# Mutating an antibody against a Xanthomonadaceae HTH protein

The target is an HTH cro/C1-type domain-containing protein from Xanthomonadaceae: MSDERQQFSQRLAEAMRTLGYEPRPAVLFRLFNAKYRGRSVSFQTTSRWLNGHSMPEQDKLQVLAALFGIEPQVLRFGKDSKHRVAETQAAWPSGTGARERQVIEAFLALPPKRRELVGELVKALSKT

The starting antibody Fv, numbered sequentially along its heavy (H:) and light (L:) chains: VH: QVQLVQSGAEVKKPGSSVKVSCKASGGSLSELIVSWVRQAPGQGLEWMGGIDLPSRYINYAQKFQGRVTITADESSAYMELSSLRSEDTAVYYCATLDDEDESDGAHYWGQGTLVTVSS VL: DIQMTQSPSTLSASVGDRVTITCRASQNIFDLLAWYQQKPGKAPNLLIYKADLLETGVPSRFSGSGSGTEFTLTISSLQPDDLATYYCQQNTFSPTFGQGTKVEVK

Predicted starting complex, target first:
């Protein structure tokens, strides 16, 4: 089992936990296939991703990244201190204050159901 | 290509156990998924359980949970069924799926092992 | 468990007929449905995987379709070699088979 595949599996499991999902193959299987528009992956494929025995192809990696709110490059390769600094500076629009960043970070830390609820509230407040 | 050869037919008494083997030749099981499927006389196919060898994940059909044990080594897979009853009389198959992303069907099947449970 | 219901249970057809077998899942299985052919005294043989992908060496008169909960196996022109029992299998978390469809000659 390659170190790269094992590190990918750890990042995937961590991304799932961050959004309040158990990092179990059955959970990933249903989430992925509900979103992916190509041919479905097998249960064994999701098991192998989570146990470090395979890497997803690029189109599948992008779906995983979108599902769990993480950049595809970060999910695939992990963070790099050099790229991390550049990404942090580029990720925030000019004029975004520390208070606004804290609110956005708190929102992104919410479980998926709570993020959806907040999103609906923002839509409602944005009318008028 | 993988060929699967199963152990020979067995006659067993009620309450005993049977262990059926499935040997890979022309390849290794280490990258495969091995499933066990049985078929009682005149009946349909029934999935019993399987093992994903790369991850070592084992899944059993709920009907057989507690009575079936699936194990494997580099060249062989094994299925043990305990507390045998007459309704366990069936042909037992092993089958493999390869690790292709688009292949989720069992491409290779063993020849089957008849297990007869009688007094 | 996901229940798989095939219809019909038995089908009589003549050589050359178009034959259609359906398989319904009790819940969404996406496209993770395989079709097997079994002749008496033999192990099952894979025909179709992922609902509509033809296994290598299977004649092109076999085709599959469907997604979600309803699936169909079609034989465009039945041949004598196609007289067998056919099974669908869903391959999600805990695989299950349909009860089978026996295809017989009129």
């Amino acid at each position: 089992m390659s170190d790269e595949r094992q590190q990918f599996s750890q990042r995937l499991a961590e991304a799932m936990r961050t959004l309040g999902y158990e990092p179990r193959p059955a959970v990933l299987f249903r989430l992925f296939n509900a979103k992916y528009r190509g041919r479905s992956v097998s249960f064994q494929t999701t098991s192998r991703w989570l146990n470090g025995h395979s890497m997803p192809e690029q189109d599948k990696l992008q779906v995983l990244a979108a599902l769990f709110g993480i950049e595809p490059q970060v999910l695939r390769f992990g963070k790099d201190s050099k790229h991390r600094v550049a990404e942090t500076q580029a990720a925030w629009p000019s004029g975004t204050g520390a208070r606004e960043r804290q609110v956005i970070e708190a929102f992104l830390a919410l479980p998926p159901k709570r993020r959806e609820l907040v999103g609906e509230l923002v839509k409602a407040l944005s009318k008028t | 290509q993988v060929q699967l050869v199963q152990s020979g037919a067995e006659v067993k008494k009620p309450g005993s156990s049977v262990k059926v083997s499935c040997k890979a030749s022309g390849g290794s099981l280490s990258e495969l998924i091995v499933s066990w499927v049985r078929q009682a006389p005149g009946q349909g196919l029934e999935w019993m359980g399987g093992i994903d060898l790369p991850s070592r994940y084992i899944n059993y059909a709920q009907k057989f949970q507690g009575r079936v044990t699936i194990t494997a080594d580099e060249s062989s897979a094994y299925m043990e069924l305990s507390s045998l009853r007459s309704e366990d009389t069936a042909v037992y198959y092993c089958a493999t799926l390869d690790d292709e992303d688009e292949s989720d069907g069992a491409h290779y099947w063993g020849q089957g092992t008849l297990v007869t449970v009688s007094s | 468990d996901i229940q798989m219901t095939q219809s019909p249970s038995t089908l009589s057809a003549s050589v050359g007929d178009r034959v259609t077998i359906t398989c319904r899942a009790s819940q969404n299985i996406f496209d993770l449905l395989a079709w097997y052919q079994q002749k008496p005294g033999k192990a099952p043989n894979l025909l179709i995987y992922k609902a509509d992908l033809l296994e290598t060496g299977v004649p092109s008169r076999f085709s599959g379709s469907g997604s979600g909960t309803e699936f169909t196996l079609t034989i465009s022109s039945l041949q004598p070699d196609d007289l067998a029992t056919y099974y669908c299998q869903q391959n999600t978390f805990s695989p299950t088979f349909g009860q089978g469809t026996k295809v017989e000659v009129k």

Every structure and outcome here is a computed prediction, with no laboratory measurement behind it.

## Step 1: L:F30Y

Q: Does predicted binding get worse or better with L:F30Y?

A: Most likely neither. In CDR-L1, L:F30 rests against the target's helical residues F29 and N33 (target residues carry no prefix). Tyrosine keeps the ring and the same partners, and its hydroxyl brings no evident benefit. The starting design remains the parent sequence, the best so far.

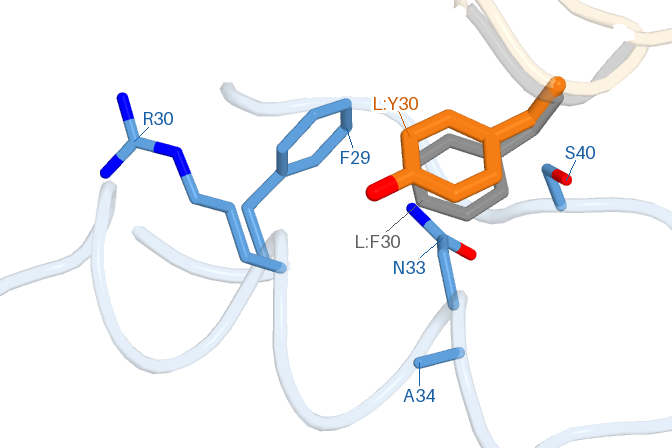
L:F30Y near F29, R30 and N33, with the old side chain gray, the new one orange and target residues blue. Throughout, dashed lines are the polar contacts of just the one model drawn; the text counts only contacts that most of the models share.

## Step 2: L:L32F/L:T92V

Q: Is L:L32F/L:T92V predicted to bind more strongly than the parent sequence?

A: No, far more weakly. L:L32 in CDR-L1 touches F29 and S40, while L:T92 in CDR-L3 also meets F29. The variant has no reliable placement on the target. A larger ring may crowd this patch, or the threonine hydroxyl may be missed, but the pair cannot be separated. Both are dropped.

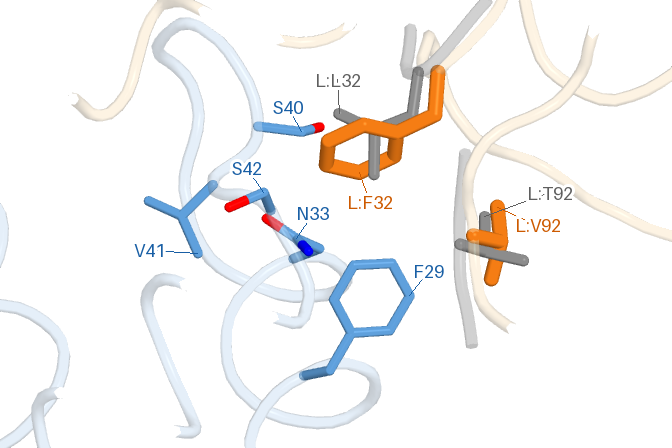
L:L32F/L:T92V around F29, S40 and V41.

## Step 3: H:D52K/H:P54M

Q: Suppose H:D52K/H:P54M were introduced. What would happen to binding?

A: It would probably weaken sharply. In CDR-H2, H:D52 forms a salt bridge with R48, and H:P54 lies against R48 and H53. No dependable complex emerges for the variant. Putting a positive lysine beside an arginine is a plausible cause, though methionine may contribute. Neither is kept.

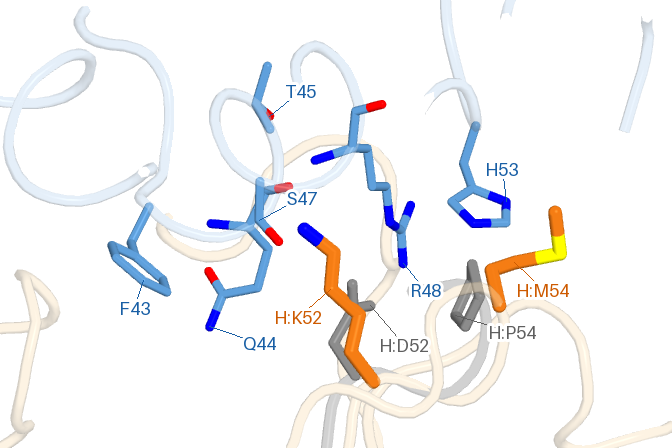
H:D52K/H:P54M near R48 and H53, with the variant laid onto the parent's pose.

## Step 4: L:F30I/L:D52Y

Q: Is binding expected to get worse or better with L:F30I/L:D52Y?

A: Much worse, most likely. The pair removes both the ring lying on F29 and N33 and the CDR-L2 charge paired with R39, in a target loop. The variant's position is too uncertain to show new contacts, and either mutation could be responsible. The parent sequence stands.

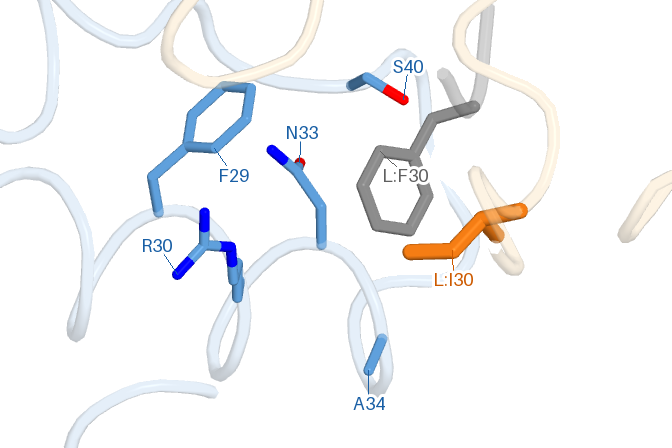
L:F30I beside F29, R30 and N33.

## Step 5: H:P54Y

Q: Is H:P54Y a stronger predicted binder than the parent sequence?

A: No, about equivalent. Tyrosine keeps proline's contact with R48 and H53, and hydrogen bonds to R5 and the H53 backbone in place of proline's backbone bond to H53. There is evidently room for a large side chain, but the added contacts bring no clear gain. Proline stays.

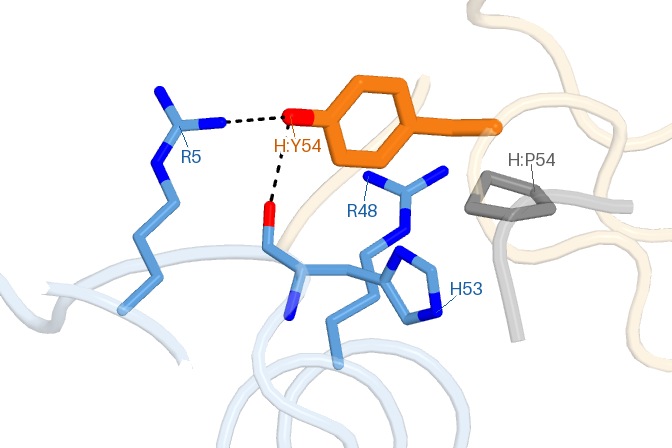
H:P54Y with R5, R48 and H53.

## Step 6: H:D101Q/L:F30H

Q: What would H:D101Q/L:F30H do to binding?

A: Probably very little. H:D101 in CDR-H3 only grazes T45 and K60, and glutamine finds no lasting partner. Histidine at L:30 holds on to N33 but loses F29. A peripheral charge and some ring contact seem dispensable, at least together. The pair is not adopted.

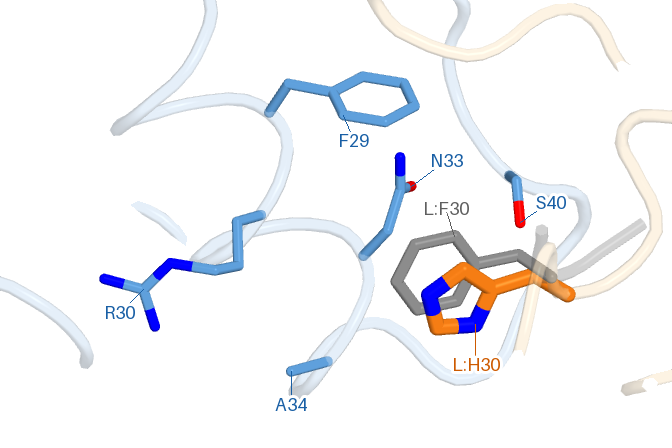
L:F30H next to F29, R30 and N33.

## Step 7: L:D52S

Q: With L:D52S, does modelled binding get worse or better?

A: Most likely neither. Serine replaces the salt bridge to R39 with a hydrogen bond, while the heavy chain's contacts around R48 and H53 shift. A small polar group appears sufficient here, so lost charge alone is unlikely to explain step 4. The parent sequence keeps aspartate.

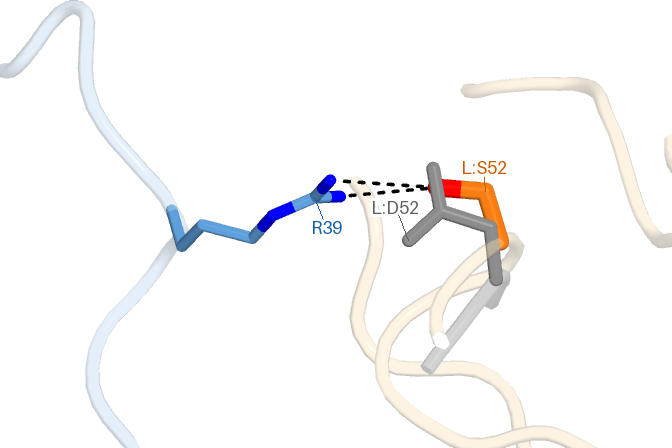
L:D52S facing R39.

## Step 8: H:P54L

Q: Is H:P54L expected to bind more strongly than the parent sequence?

A: Yes, stronger. Leucine lies against R48 and H53 as proline did, though the backbone hydrogen bond to H53 goes. Neighboring H:S55 now touches H53, and H:E102 in CDR-H3 gains a salt bridge with K60.

A branched, nonpolar side chain may fit the arginine's hydrocarbon stem and the histidine ring better than either proline or tyrosine, although the contacts do not settle this. H:P54L joins the parent sequence.

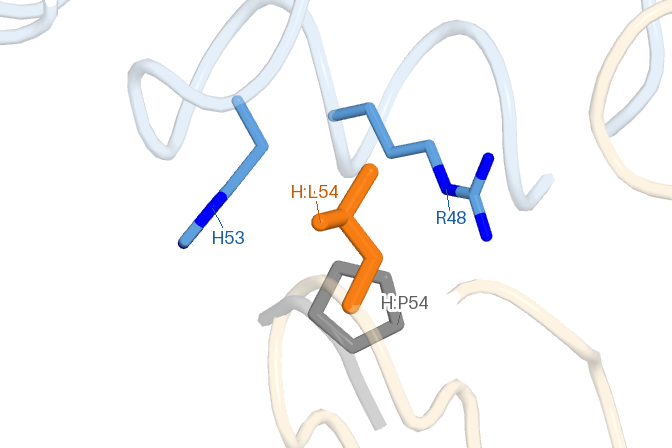
H:P54L against R48 and H53.

## Step 9: H:S55T/L:F93E

Q: Suppose we add H:S55T/L:F93E. How would binding respond?

A: It would likely improve a great deal. In CDR-H2, threonine keeps serine's contact with H53 and also reaches R48. In CDR-L3, glutamate retains phenylalanine's contacts with A26 and F43, adds F29, and forms a salt bridge with R30. Elsewhere, the L:N28 backbone hydrogen bonds to R30, and H:D99 to S42 and T45.

Glutamate plausibly suits this helical patch because its methylenes can meet nonpolar residues while its tip pairs with arginine. This step alone cannot divide the credit, and both mutations enter the parent sequence.

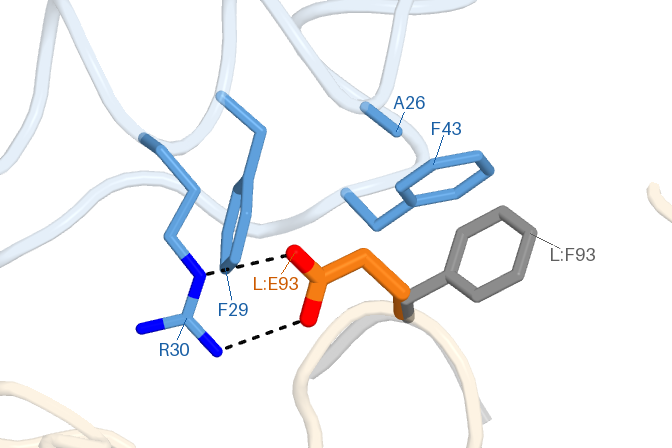
L:F93E among A26, F29, R30 and F43.

## Step 10: L:T92L/L:E93Q

Q: Does L:T92L/L:E93Q make predicted binding worse or better?

A: Far worse, most likely. Leucine adds bulk where L:T92 meets F29, and glutamine removes the charge that pairs with R30. The variant cannot be placed with confidence, so crowding and lost attraction both remain possible explanations. Both mutations are discarded.

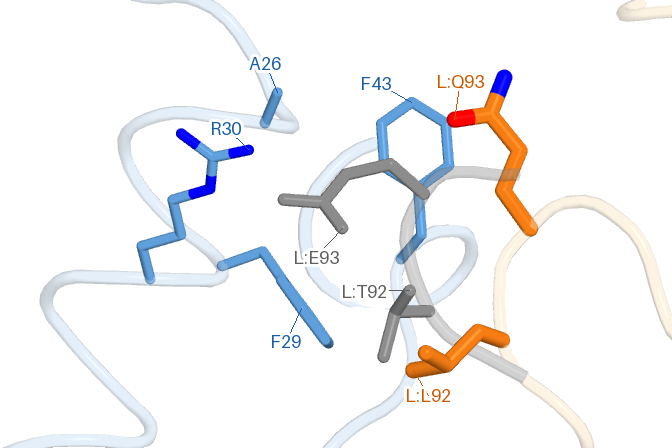
L:T92L/L:E93Q near A26, F29, R30 and F43.

## Step 11: H:T55S/L:L53S

Q: Is H:T55S/L:L53S a stronger binder than the parent sequence in the prediction?

A: No, roughly equivalent. Serine at H:55 keeps H53 but loses R48. In CDR-L2, serine hydrogen bonds to R39 where leucine leaned on it, and L:D31 gains a salt bridge to that arginine. Unless these changes offset each other, L:F93E probably supplied most of step 9's gain. The parent sequence is unchanged.

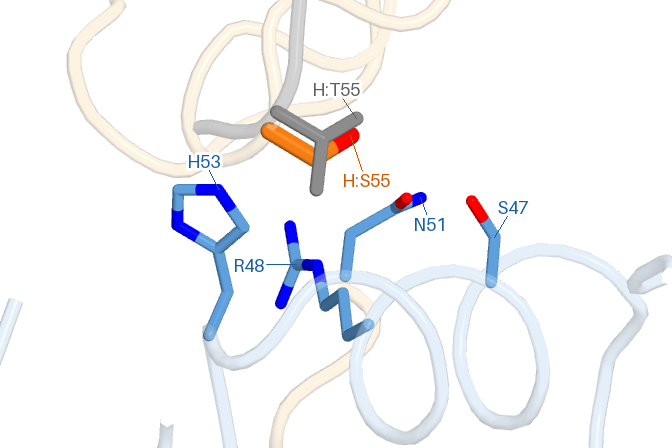
H:T55S near R48, N51 and H53.

## Step 12: L:E93L

Q: If L:E93L were introduced, what would happen to binding?

A: It would probably weaken. Leucine still touches A26, F29 and F43 but cannot form the salt bridge, and L:N28 and L:F30 also lose their contacts with R30. With the nonpolar partners preserved, this single mutation points to the charge as what makes glutamate valuable. Glutamate stays.

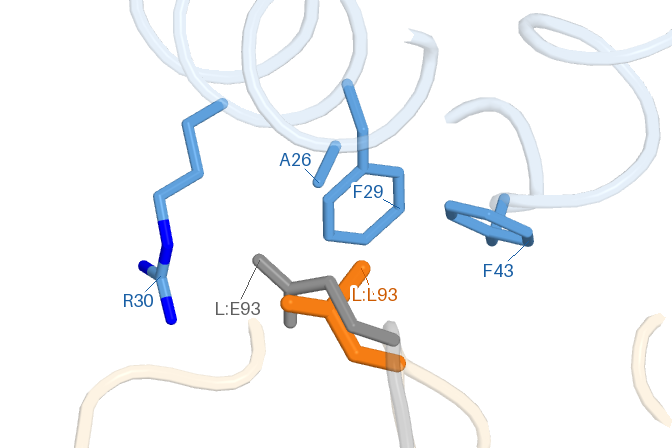
L:E93L with A26, F29, R30 and F43.

## Step 13: L:F30Y

Q: In the current parent sequence, does L:F30Y make predicted binding worse or better?

A: Worse, most likely. L:F30 now lies against R30, N33 and A34, whereas tyrosine sits on F29 and N33. The hydrogen bonds from L:N28 to R30 and from H:D99 to S42 and T45 disappear, although H:D101 gains one to T45.

The same mutation was neutral in step 1, perhaps because there was no network around R30 to disturb. Phenylalanine is retained.

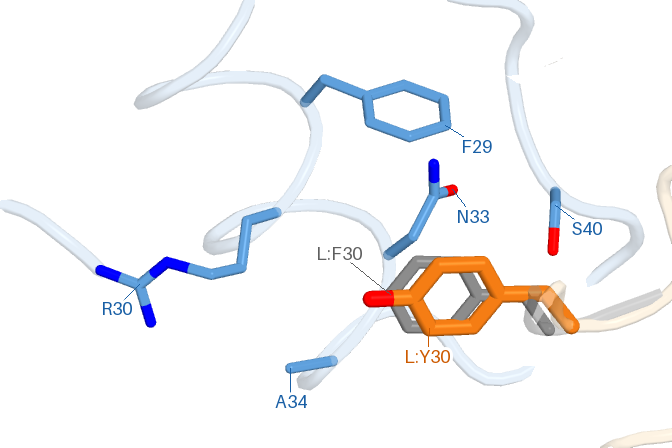
L:F30Y beside F29, R30, N33 and A34.

## Step 14: L:L53I

Q: Is L:L53I predicted to be a stronger binder than the parent sequence?

A: No, about the same. Isoleucine rests on R39 just as leucine does. Together with step 11, this suggests that the loop arginine is undemanding about the shape of this neighbor. Leucine remains.

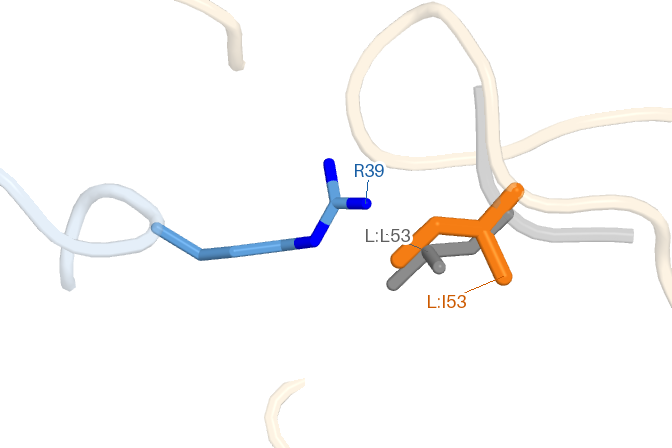
L:L53I alongside R39.

## Step 15: L:D31K

Q: Suppose L:D31K were made. What would that do to binding?

A: It would likely weaken. L:D31 in CDR-L1 hydrogen bonds to the side chain and backbone of S40, whereas lysine reaches S40 only through its own backbone. Losing the carboxylate acceptor probably matters, and a positive charge near R39 may add to the cost. Aspartate is kept.

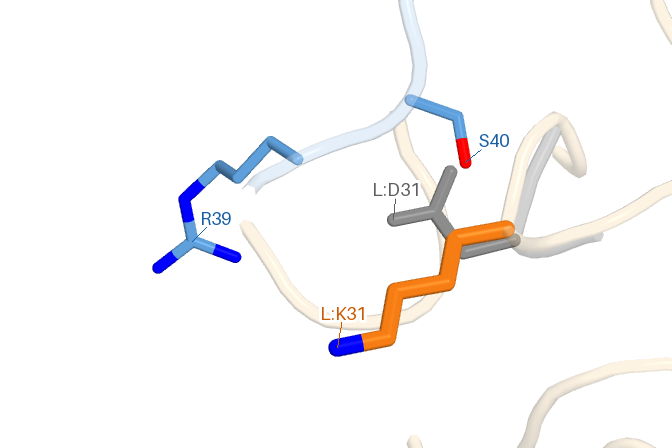
L:D31K near R39 and S40.

## Step 16: H:T55G/L:E93D

Q: Should we expect worse or better binding from H:T55G/L:E93D?

A: Worse, most likely. Glycine only brushes R48, N51 and H53, giving up threonine's closer fit. Aspartate keeps F43 but loses A26, F29 and the R30 salt bridge. New contacts from H:R56 to H53 and H:E102 to V41 do not compensate. Aspartate looks too short for this site, though glycine may share the blame. Neither carries forward.

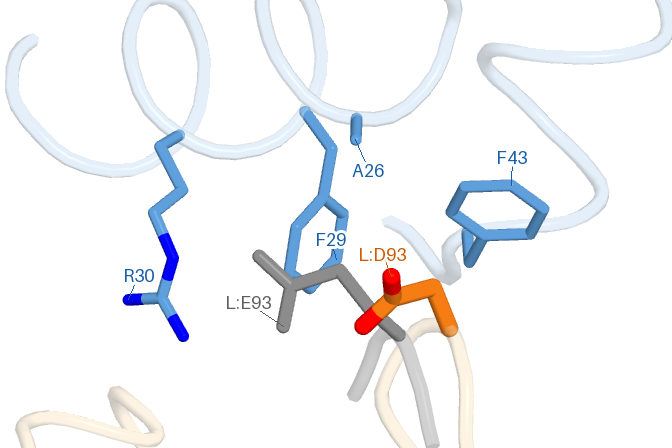
L:E93D among A26, F29, R30 and F43.

## Step 17: H:L32R/H:D99E

Q: Is H:L32R/H:D99E a stronger predicted binder than the parent sequence?

A: No, about equivalent. H:L32 in CDR-H1 scarcely reaches R48, and arginine makes no consistent contact. In CDR-H3, glutamate keeps aspartate's hydrogen bond to T45, loses the one to S42 and leans on R48. This looks like an even trade, and the parent sequence stands.

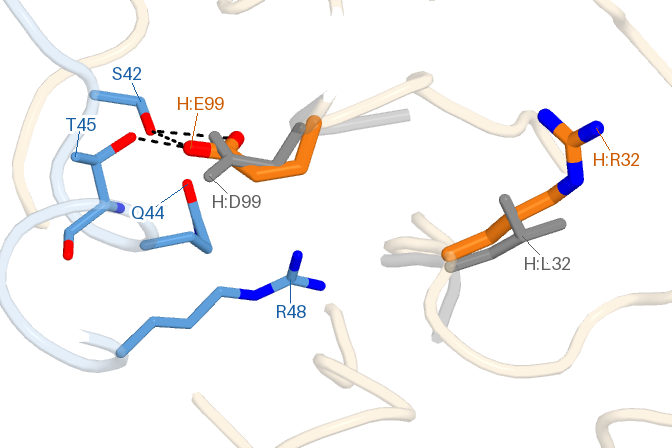
H:L32R/H:D99E near S42, T45 and R48.

## What this target wants

The best design is the one from step 9, carrying H:P54L/H:S55T/L:F93E. Its interface is confidently modelled, and it is predicted to bind far better than the start.

Its sequence: VH: QVQLVQSGAEVKKPGSSVKVSCKASGGSLSELIVSWVRQAPGQGLEWMGGIDLLTRYINYAQKFQGRVTITADESSAYMELSSLRSEDTAVYYCATLDDEDESDGAHYWGQGTLVTVSS VL: DIQMTQSPSTLSASVGDRVTITCRASQNIFDLLAWYQQKPGKAPNLLIYKADLLETGVPSRFSGSGSGTEFTLTISSLQPDDLATYYCQQNTESPTFGQGTKVEVK

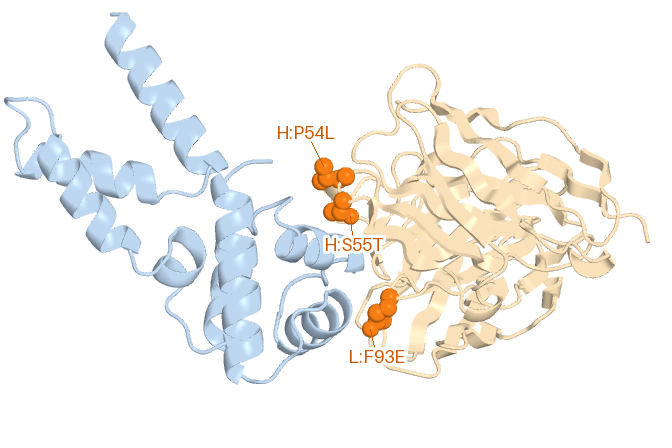
The final complex, with the target pale blue, the binder pale orange and side chains that differ from the start as orange spheres.

The predictions favor acidic side chains facing the target's positive charges, with nonpolar contacts alongside. The clearest case is glutamate at L:93, long enough to lie across A26, F29 and F43 and pair with R30. It works best with phenylalanine at L:30, while L:L32 and L:T92 cover F29 and L:D31 hydrogen bonds to S40.

On the heavy chain, the favored arrangement surrounds R48 with an aspartate at H:52, a leucine at H:54 and a threonine or serine at H:55. H:D99 bonds to S42 and T45, and H:E102 pairs with K60. H:I33 on Q44 and H:Y57 on F43 add nonpolar contact but were never varied. L:52 and L:53, beside R39, are more forgiving, and each tolerates serine.

The predictions argue against leucine at L:93, lysine at L:31, and tyrosine at L:30 once R30 is engaged. On the weaker evidence of paired mutations, they also discourage shortening L:E93, reversing the charge of H:D52, and enlarging the side chains at L:32 and L:92.